# Designing a minibinder against a response regulator receiver protein

The target is a response regulator receiver protein from Methanomicrobiaceae, and the sequence used may be just one domain of it.

Target sequence: MSGDVERSADDPVKILIVEDDAIIAMDMEQVLNGKGYKVVGRVDRGEKALDAVEEKKPDIVLMDINIKGSLNGIDVAKMLLNDIHIKVIYVTAYSDVNMKEKAFETEPVGYLIKPVRETELIDMIRQATGGDS

Starting binder, 78 residues: QKLPKEIFEILEEMGKELEEFPIKSVRSAIGYFIVRLEDAGYEESPIYKRLKELKNSNLSKEEKKKELKKIIEEVKNQ

The site combines helical target residues (A22, I23, I24, M26, D27, Q30, V31 and E118) with loop residues (D21, A93 and K114 through R117). Nothing was measured in a lab: every structure, gain and loss was computed. The starting binder, which had no reliable pose, served as the first working design.

## Trial 1: E13D + S25D + Y32A + E38P

E13D + S25D + Y32A + E38P gave a predicted loss. The substitutions fell in helix 1, the following loop and helix 2. Proline at 38 may have disturbed helix 2, but neither design docked convincingly, so no contacts could explain the result.

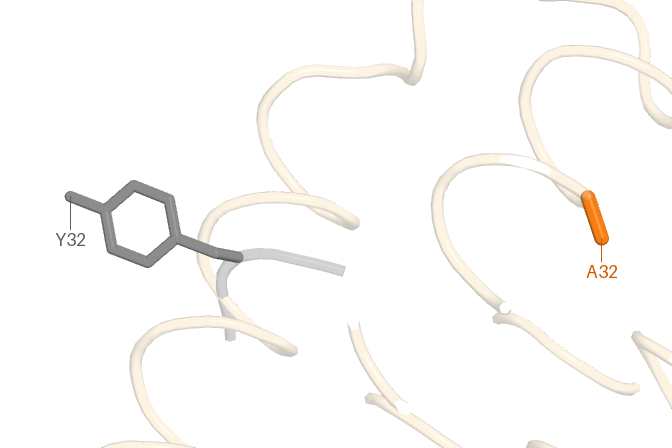
Y32A, with the old binder overlaid on the new pose and no target residue near enough to draw; close-ups show old side chains in gray, new ones in orange and target residues in blue. Throughout, dashed lines are the polar contacts of just the one model drawn; some don't hold up in repeat predictions, and the text doesn't count them.

## Trial 2: E6K + E9K + S28W + G31P

E6K + E9K + S28W + G31P was predicted to bind better and became the working design. A defined pose appeared. In helix 2, W28 lay against target I24, A93, K114 and P115, and P31 met P115. In helix 1, K6 formed a salt bridge with target E118, while K9 only grazed Q30. The two rings plausibly supplied nonpolar surface that serine and glycine lacked, though no substitution was tested alone.

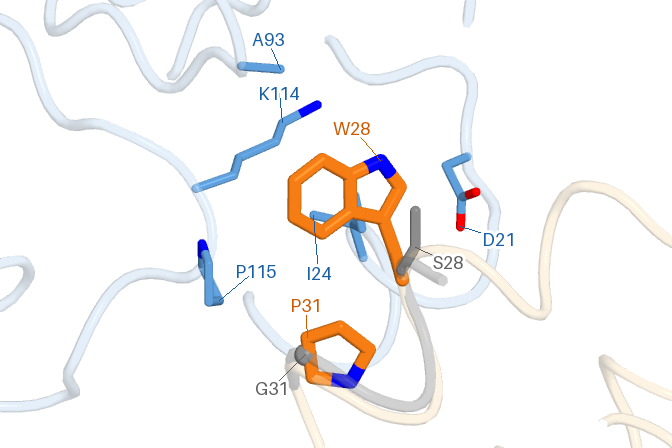
S28W + G31P with target D21, I24, A93, K114 and P115.

## Trial 3: I10L + E17I + D39E

I10L + E17I + D39E brought a predicted gain, and all three were kept. Binder position 10 shifted from target Q30 to M26. E17 had only skimmed the target, whereas I17 packed against A22, I23 and M26, a nonpolar patch that probably suited it better. In helix 2, E39 lost the salt bridge D39 had made with target R117, but kept a hydrogen bond to the E118 backbone. Binder S25 and R27 added backbone hydrogen bonds to target A22 and D21, respectively.

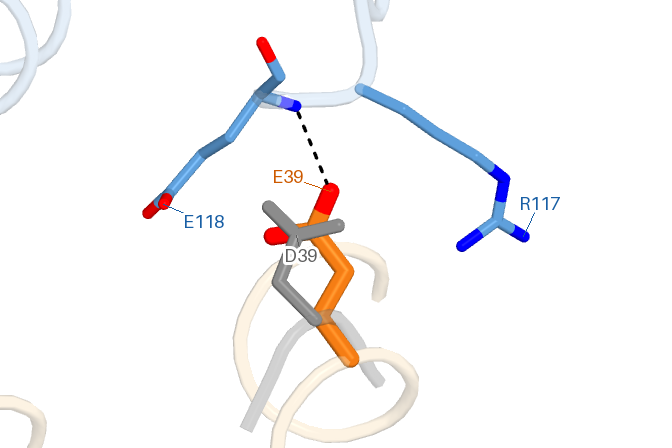
D39E beside target R117 and E118.

## Trial 4: A29D + P46E

A29D + P46E scored far below the working design. A29, in helix 2, had rested on target I23, while D29 only brushed D21 and I24. Binder I17 lost target M26, and binder F21 and S25 lost A22. Position 46, in helix 3, made no lasting contact in either form, so the damage more likely came from disturbed packing around position 29.

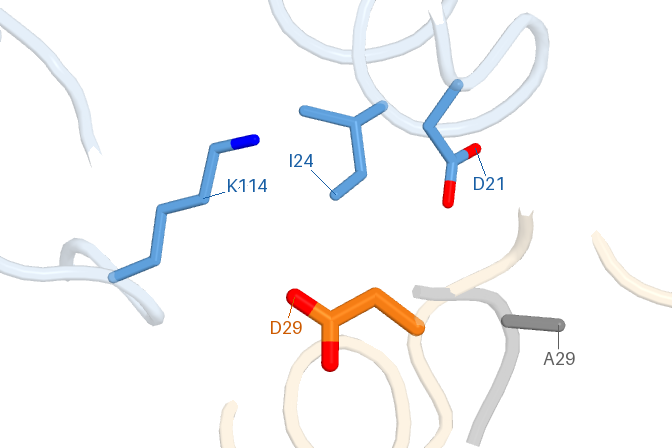
A29D near target D21, I24 and K114, with the old binder overlaid on the new pose.

## Trial 5: K2S + W28S + S45A

K2S + W28S + S45A was predicted to bind worse. Binder loop positions 2 and 45 had no stable target contact before or after. S28 added a hydrogen bond to target D21 and still touched I24, but gave up the tryptophan's packing on D21, A93, K114 and P115. One small polar contact apparently could not replace that broad surface.

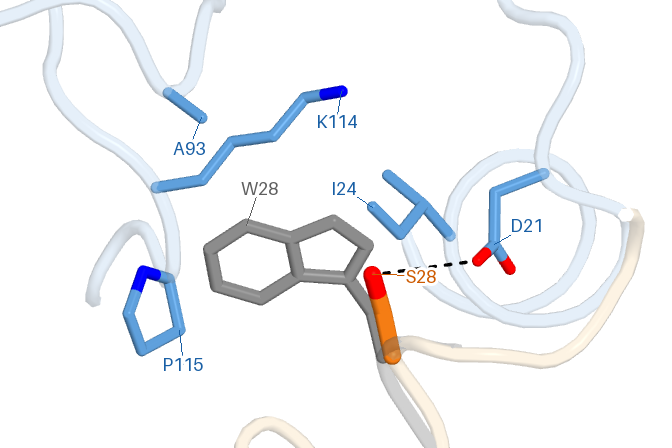
W28S with target D21, I24, A93, K114 and P115.

## Trial 6: E13L + W28K + E39L

E13L + W28K + E39L produced a large predicted loss. The model could no longer place the binder reliably. The substitutions removed E13 from target M26, the W28 ring from its broad contact, and E39 from R117 and E118. Lysine at 28 may also have been unwelcome beside target K114, but the three effects could not be separated.

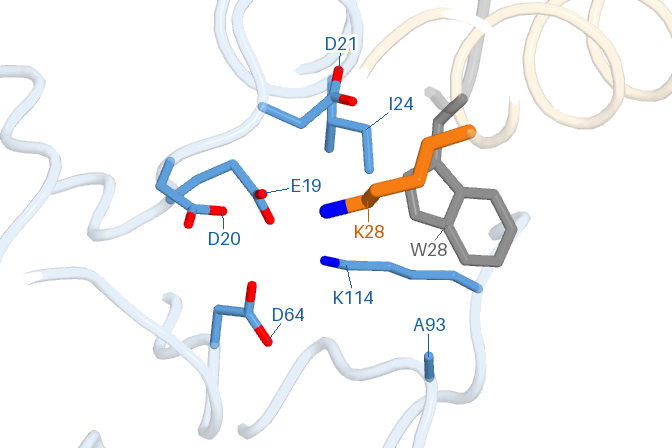
W28K overlaid on the earlier design's pose, near target D21, I24, A93 and K114.

## Trial 7: A29D + K76L

A29D + K76L was predicted to bind much worse. Position 76, in helix 4, made no lasting target contact. D29 gave up alanine's packing on target I23 and sat near the like-charged D21. Binder L10 and Y32 gained contacts with target D27, but I17 lost A22 and M26. Together with trial 4, this suggested that aspartate at 29 fitted this working design poorly.

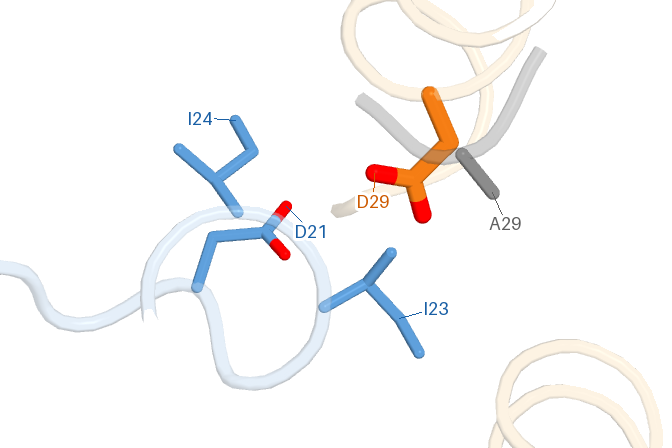
A29D beside target D21, I23 and I24.

## Trial 8: L10G + Y32L

L10G + Y32L scored above the working design and replaced it. G10 only grazed target M26 and Q30, where leucine had packed on M26. In helix 2, L32 kept the contact with target D27 but lost tyrosine's packing on I24 and P115 and its hydrogen bond to the V116 backbone. Both positions touched less of the target, so the contacts did not explain the gain.

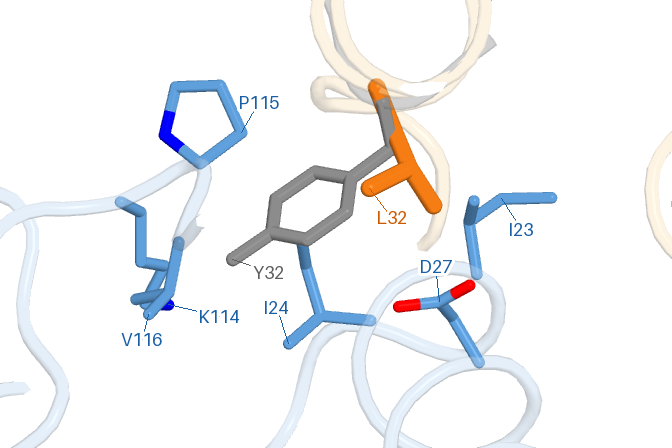
Y32L with target I24, D27, P115 and V116.

## Trial 9: I17E + A29V

I17E + A29V led to a large predicted loss. V29 touched target I23 as alanine had, while E17 kept I23 but lost A22 and M26. The backbone hydrogen bonds from binder S25 and R27 disappeared, although binder K24 and S25 found new polar contacts with target D20 and D21, respectively. A charge on the nonpolar patch was a plausible cause, as was extra bulk at 29.

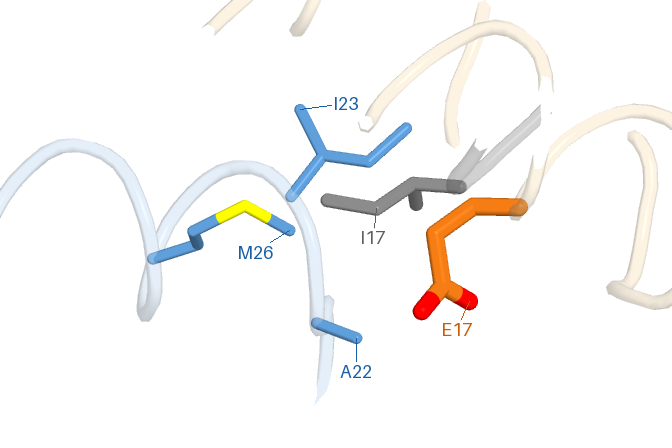
I17E beside target A22, I23 and M26.

## Trial 10: I17D + W28S + L32N

I17D + W28S + L32N fell far below the working design in the prediction. D17 made no sustained contact, and S28 lost target A93, K114 and P115. N32 touched target I24 and hydrogen-bonded to D27, but binder S25 and R27 again lost their backbone bonds. Making three nonpolar side chains small and polar probably removed too much packing.

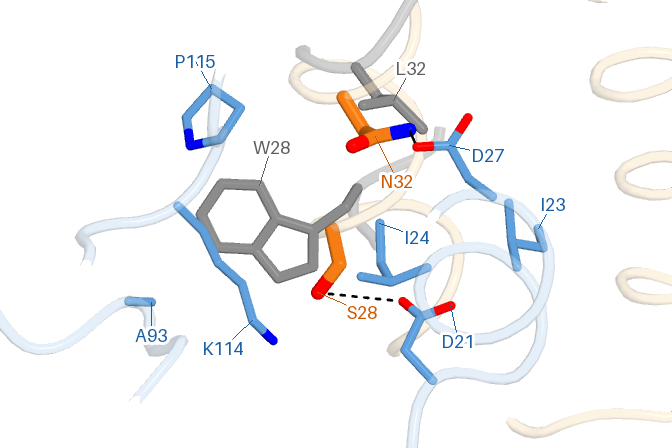
W28S + L32N with target D21, I24, D27, A93, K114 and P115.

## Trial 11: G10L + A29D

G10L + A29D yielded a predicted gain and was carried forward. L10 packed on target M26 and D27, which glycine could hardly do. D29 again left target I23 and sat near D21, but binder K24 now formed a salt bridge with D21, perhaps offsetting the repulsion. Binder K6 and E13 gained target Q30 and I23, respectively, while I17 lost A22 and M26.

This design differed from the trial 7 variant only in having L32 and K76. Since position 76 had shown no stable contact, the effect of D29 may have depended on the residue at 32.

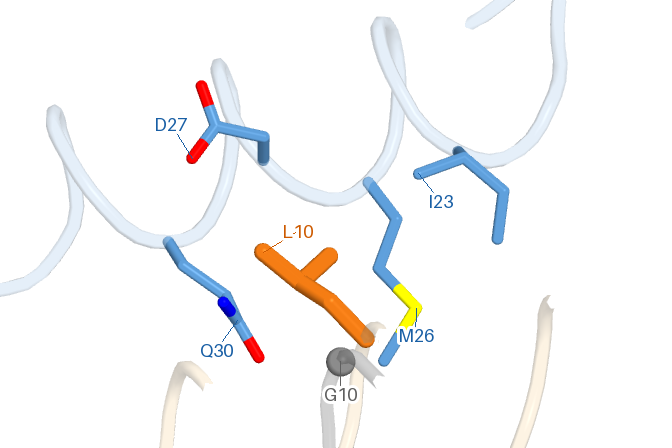
G10L near target I23, M26, D27 and Q30, with the old binder overlaid on the new pose.

## Trial 12: W28S + L32Y + S45A

W28S + L32Y + S45A was predicted to bind far worse. W28 had packed on target A93 and K114, whereas S28 scarcely reached D21 and I24. Y32 kept leucine's contacts with target I24 and D27, adding P115 and a hydrogen bond to D27. Position 45 still had no lasting contact. The additions at 32 apparently did not make up for the missing tryptophan.

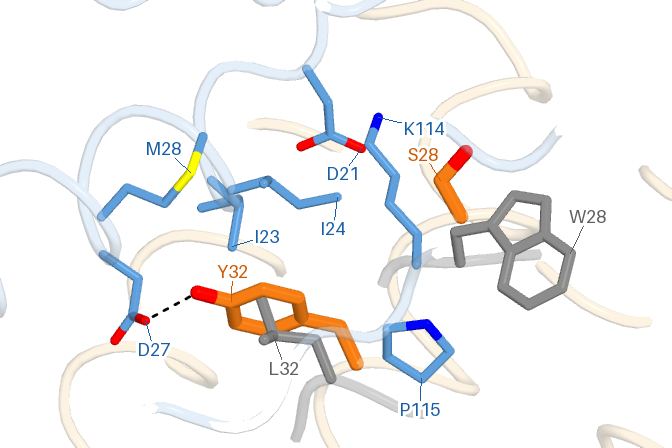
W28S + L32Y with target D21, I24, D27, K114 and P115.

## Trial 13: L10W + E13R + E38K

L10W + E13R + E38K caused a large predicted loss. No dependable pose remained. L10 and E13 had covered target I23, M26 and D27 between them, and bulkier replacements may not have fitted. E38 had formed a salt bridge with target R117, so lysine there would be expected to turn attraction into repulsion.

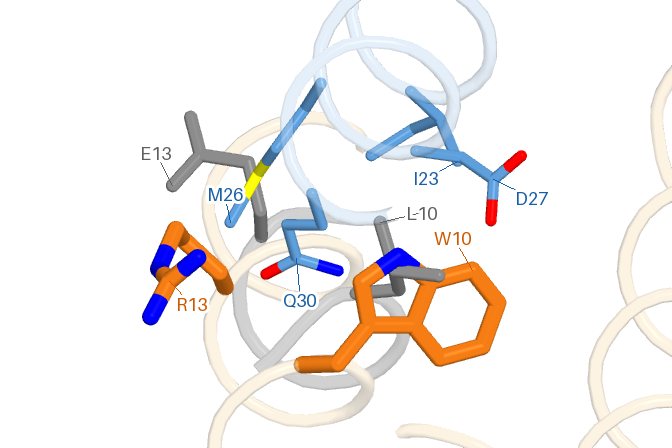
L10W + E13R overlaid on the earlier design's pose, near target I23, M26, D27 and Q30.

## Trial 14: K9I + M14L + F33Y + E38D

K9I + M14L + F33Y + E38D also scored far below the working design. Its placement was unreliable. K9 had been marginal to the interface, but M14 and F33 had both packed on target I23, and E38 had paired with R117. Branching at 14, a hydroxyl at 33 or a shorter reach at 38 could each have spoiled a close fit.

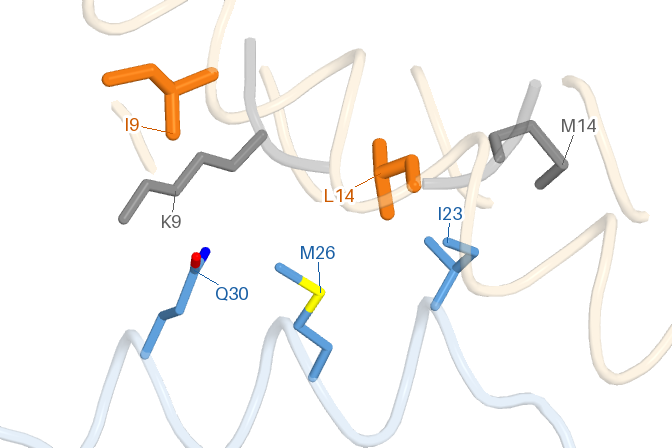
K9I + M14L overlaid on the earlier design's pose, near target I23, M26 and Q30.

## Trial 15: W28S + L32Y

W28S + L32Y gave a predicted loss. S28 traded packing on target A93 and K114 for a hydrogen bond to D21. Y32 kept target I24, left D27 and reached K114, P115 and the V116 backbone, perhaps covering partly for the tryptophan. The drop was smaller than in trial 12, which differed only by S45A, at a position with no contact to explain the gap.

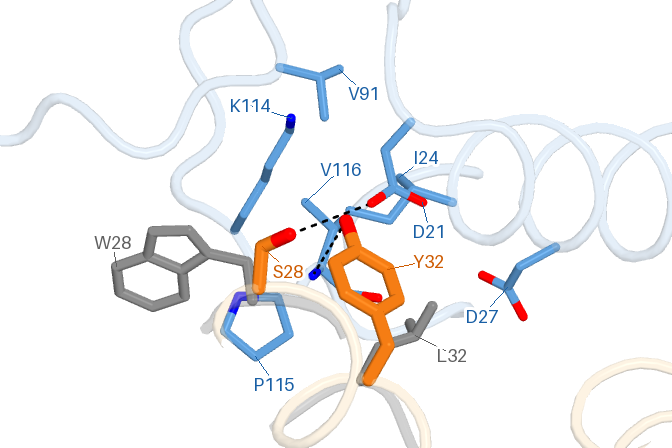
W28S + L32Y with target D21, I24, D27, K114, P115 and V116.

## Trial 16: F21M + L32Y

F21M + L32Y was predicted to bind much worse. The variant had no trustworthy pose, even with W28 present. Binder F21, in a loop, had held no stable target contact in the working design, though it may have supported the fold. L32 had packed on target I24 and D27. Tyrosine at 32 had now accompanied D29 in five losing variants, hinting that the two were a poor match.

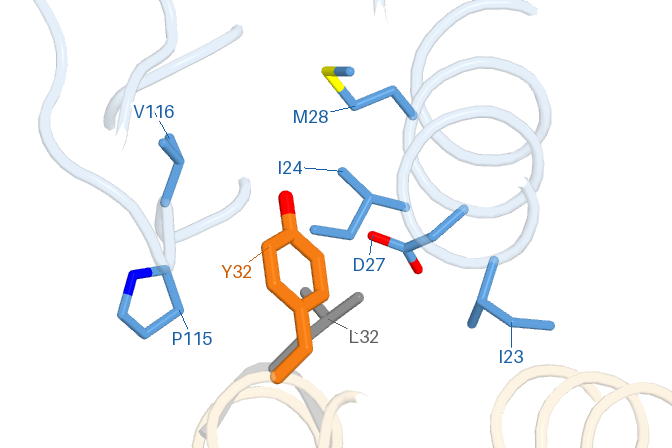
L32Y with target I23, I24, D27, P115 and V116.

## Trial 17: E13V + D29M

E13V + D29M resulted in a large predicted loss. V13 kept glutamate's contacts with target I23 and M26. M29 removed the like-charge pairing with target D21 and packed on I23, and binder W28 gained D21 and I24. However, binder L10 lost target M26 and D27, so the new side chains may have shifted helix 1 out of place.

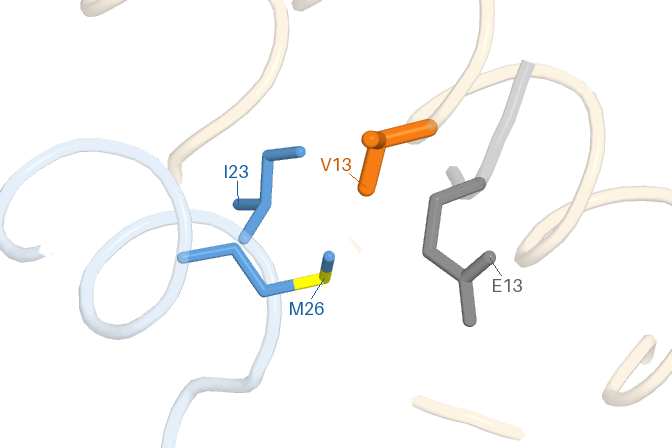
E13V beside target I23 and M26.

## The final design

The best design came from trial 11. It scored far above the start and had a confidently predicted interface, carrying E6K + E9K + I10L + E17I + S28W + A29D + G31P + Y32L + D39E.

Final sequence: QKLPKKIFKLLEEMGKILEEFPIKSVRWDIPLFIVRLEEAGYEESPIYKRLKELKNSNLSKEEKKKELKKIIEEVKNQ

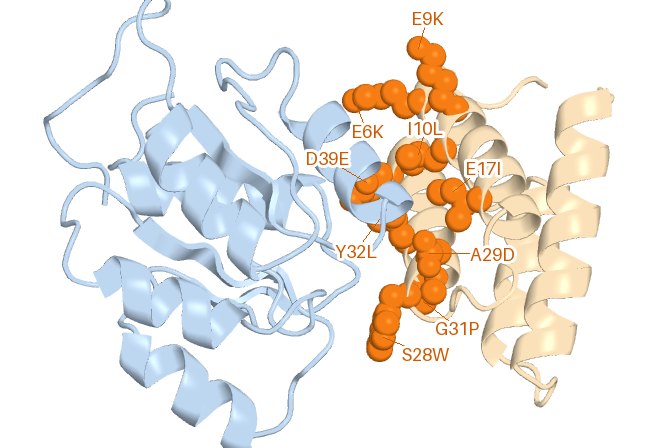
The final complex, with the target in pale blue, the binder in pale orange and side chains that differ from the start as orange spheres.

## What this target wants

The predictions favored nonpolar packing around target I23, I24 and M26. Binder M14, I17, F33 and E13 surrounded I23, L10 covered M26 and D27, and L32 met I24 and D27. They also favored tryptophan at binder position 28, against target A93 and K114, with P31 and V35 on P115. Every variant that removed W28 scored lower, though each carried other substitutions.

Complementary charges bordered this packing: binder K24 with target D21, binder R36 with target D27 and E118, and binder E38 with target R117. Binder K6 and E39 hydrogen-bonded to the backbones of target Q30 and E118, respectively.

The predictions argued against serine or lysine at binder position 28, acids at 17, replacing E38, and pairing Y32 with D29, all on the evidence of combined substitutions. At 29 they favored a small side chain, alanine or, alongside L32, aspartate; variants with valine or methionine there fell sharply.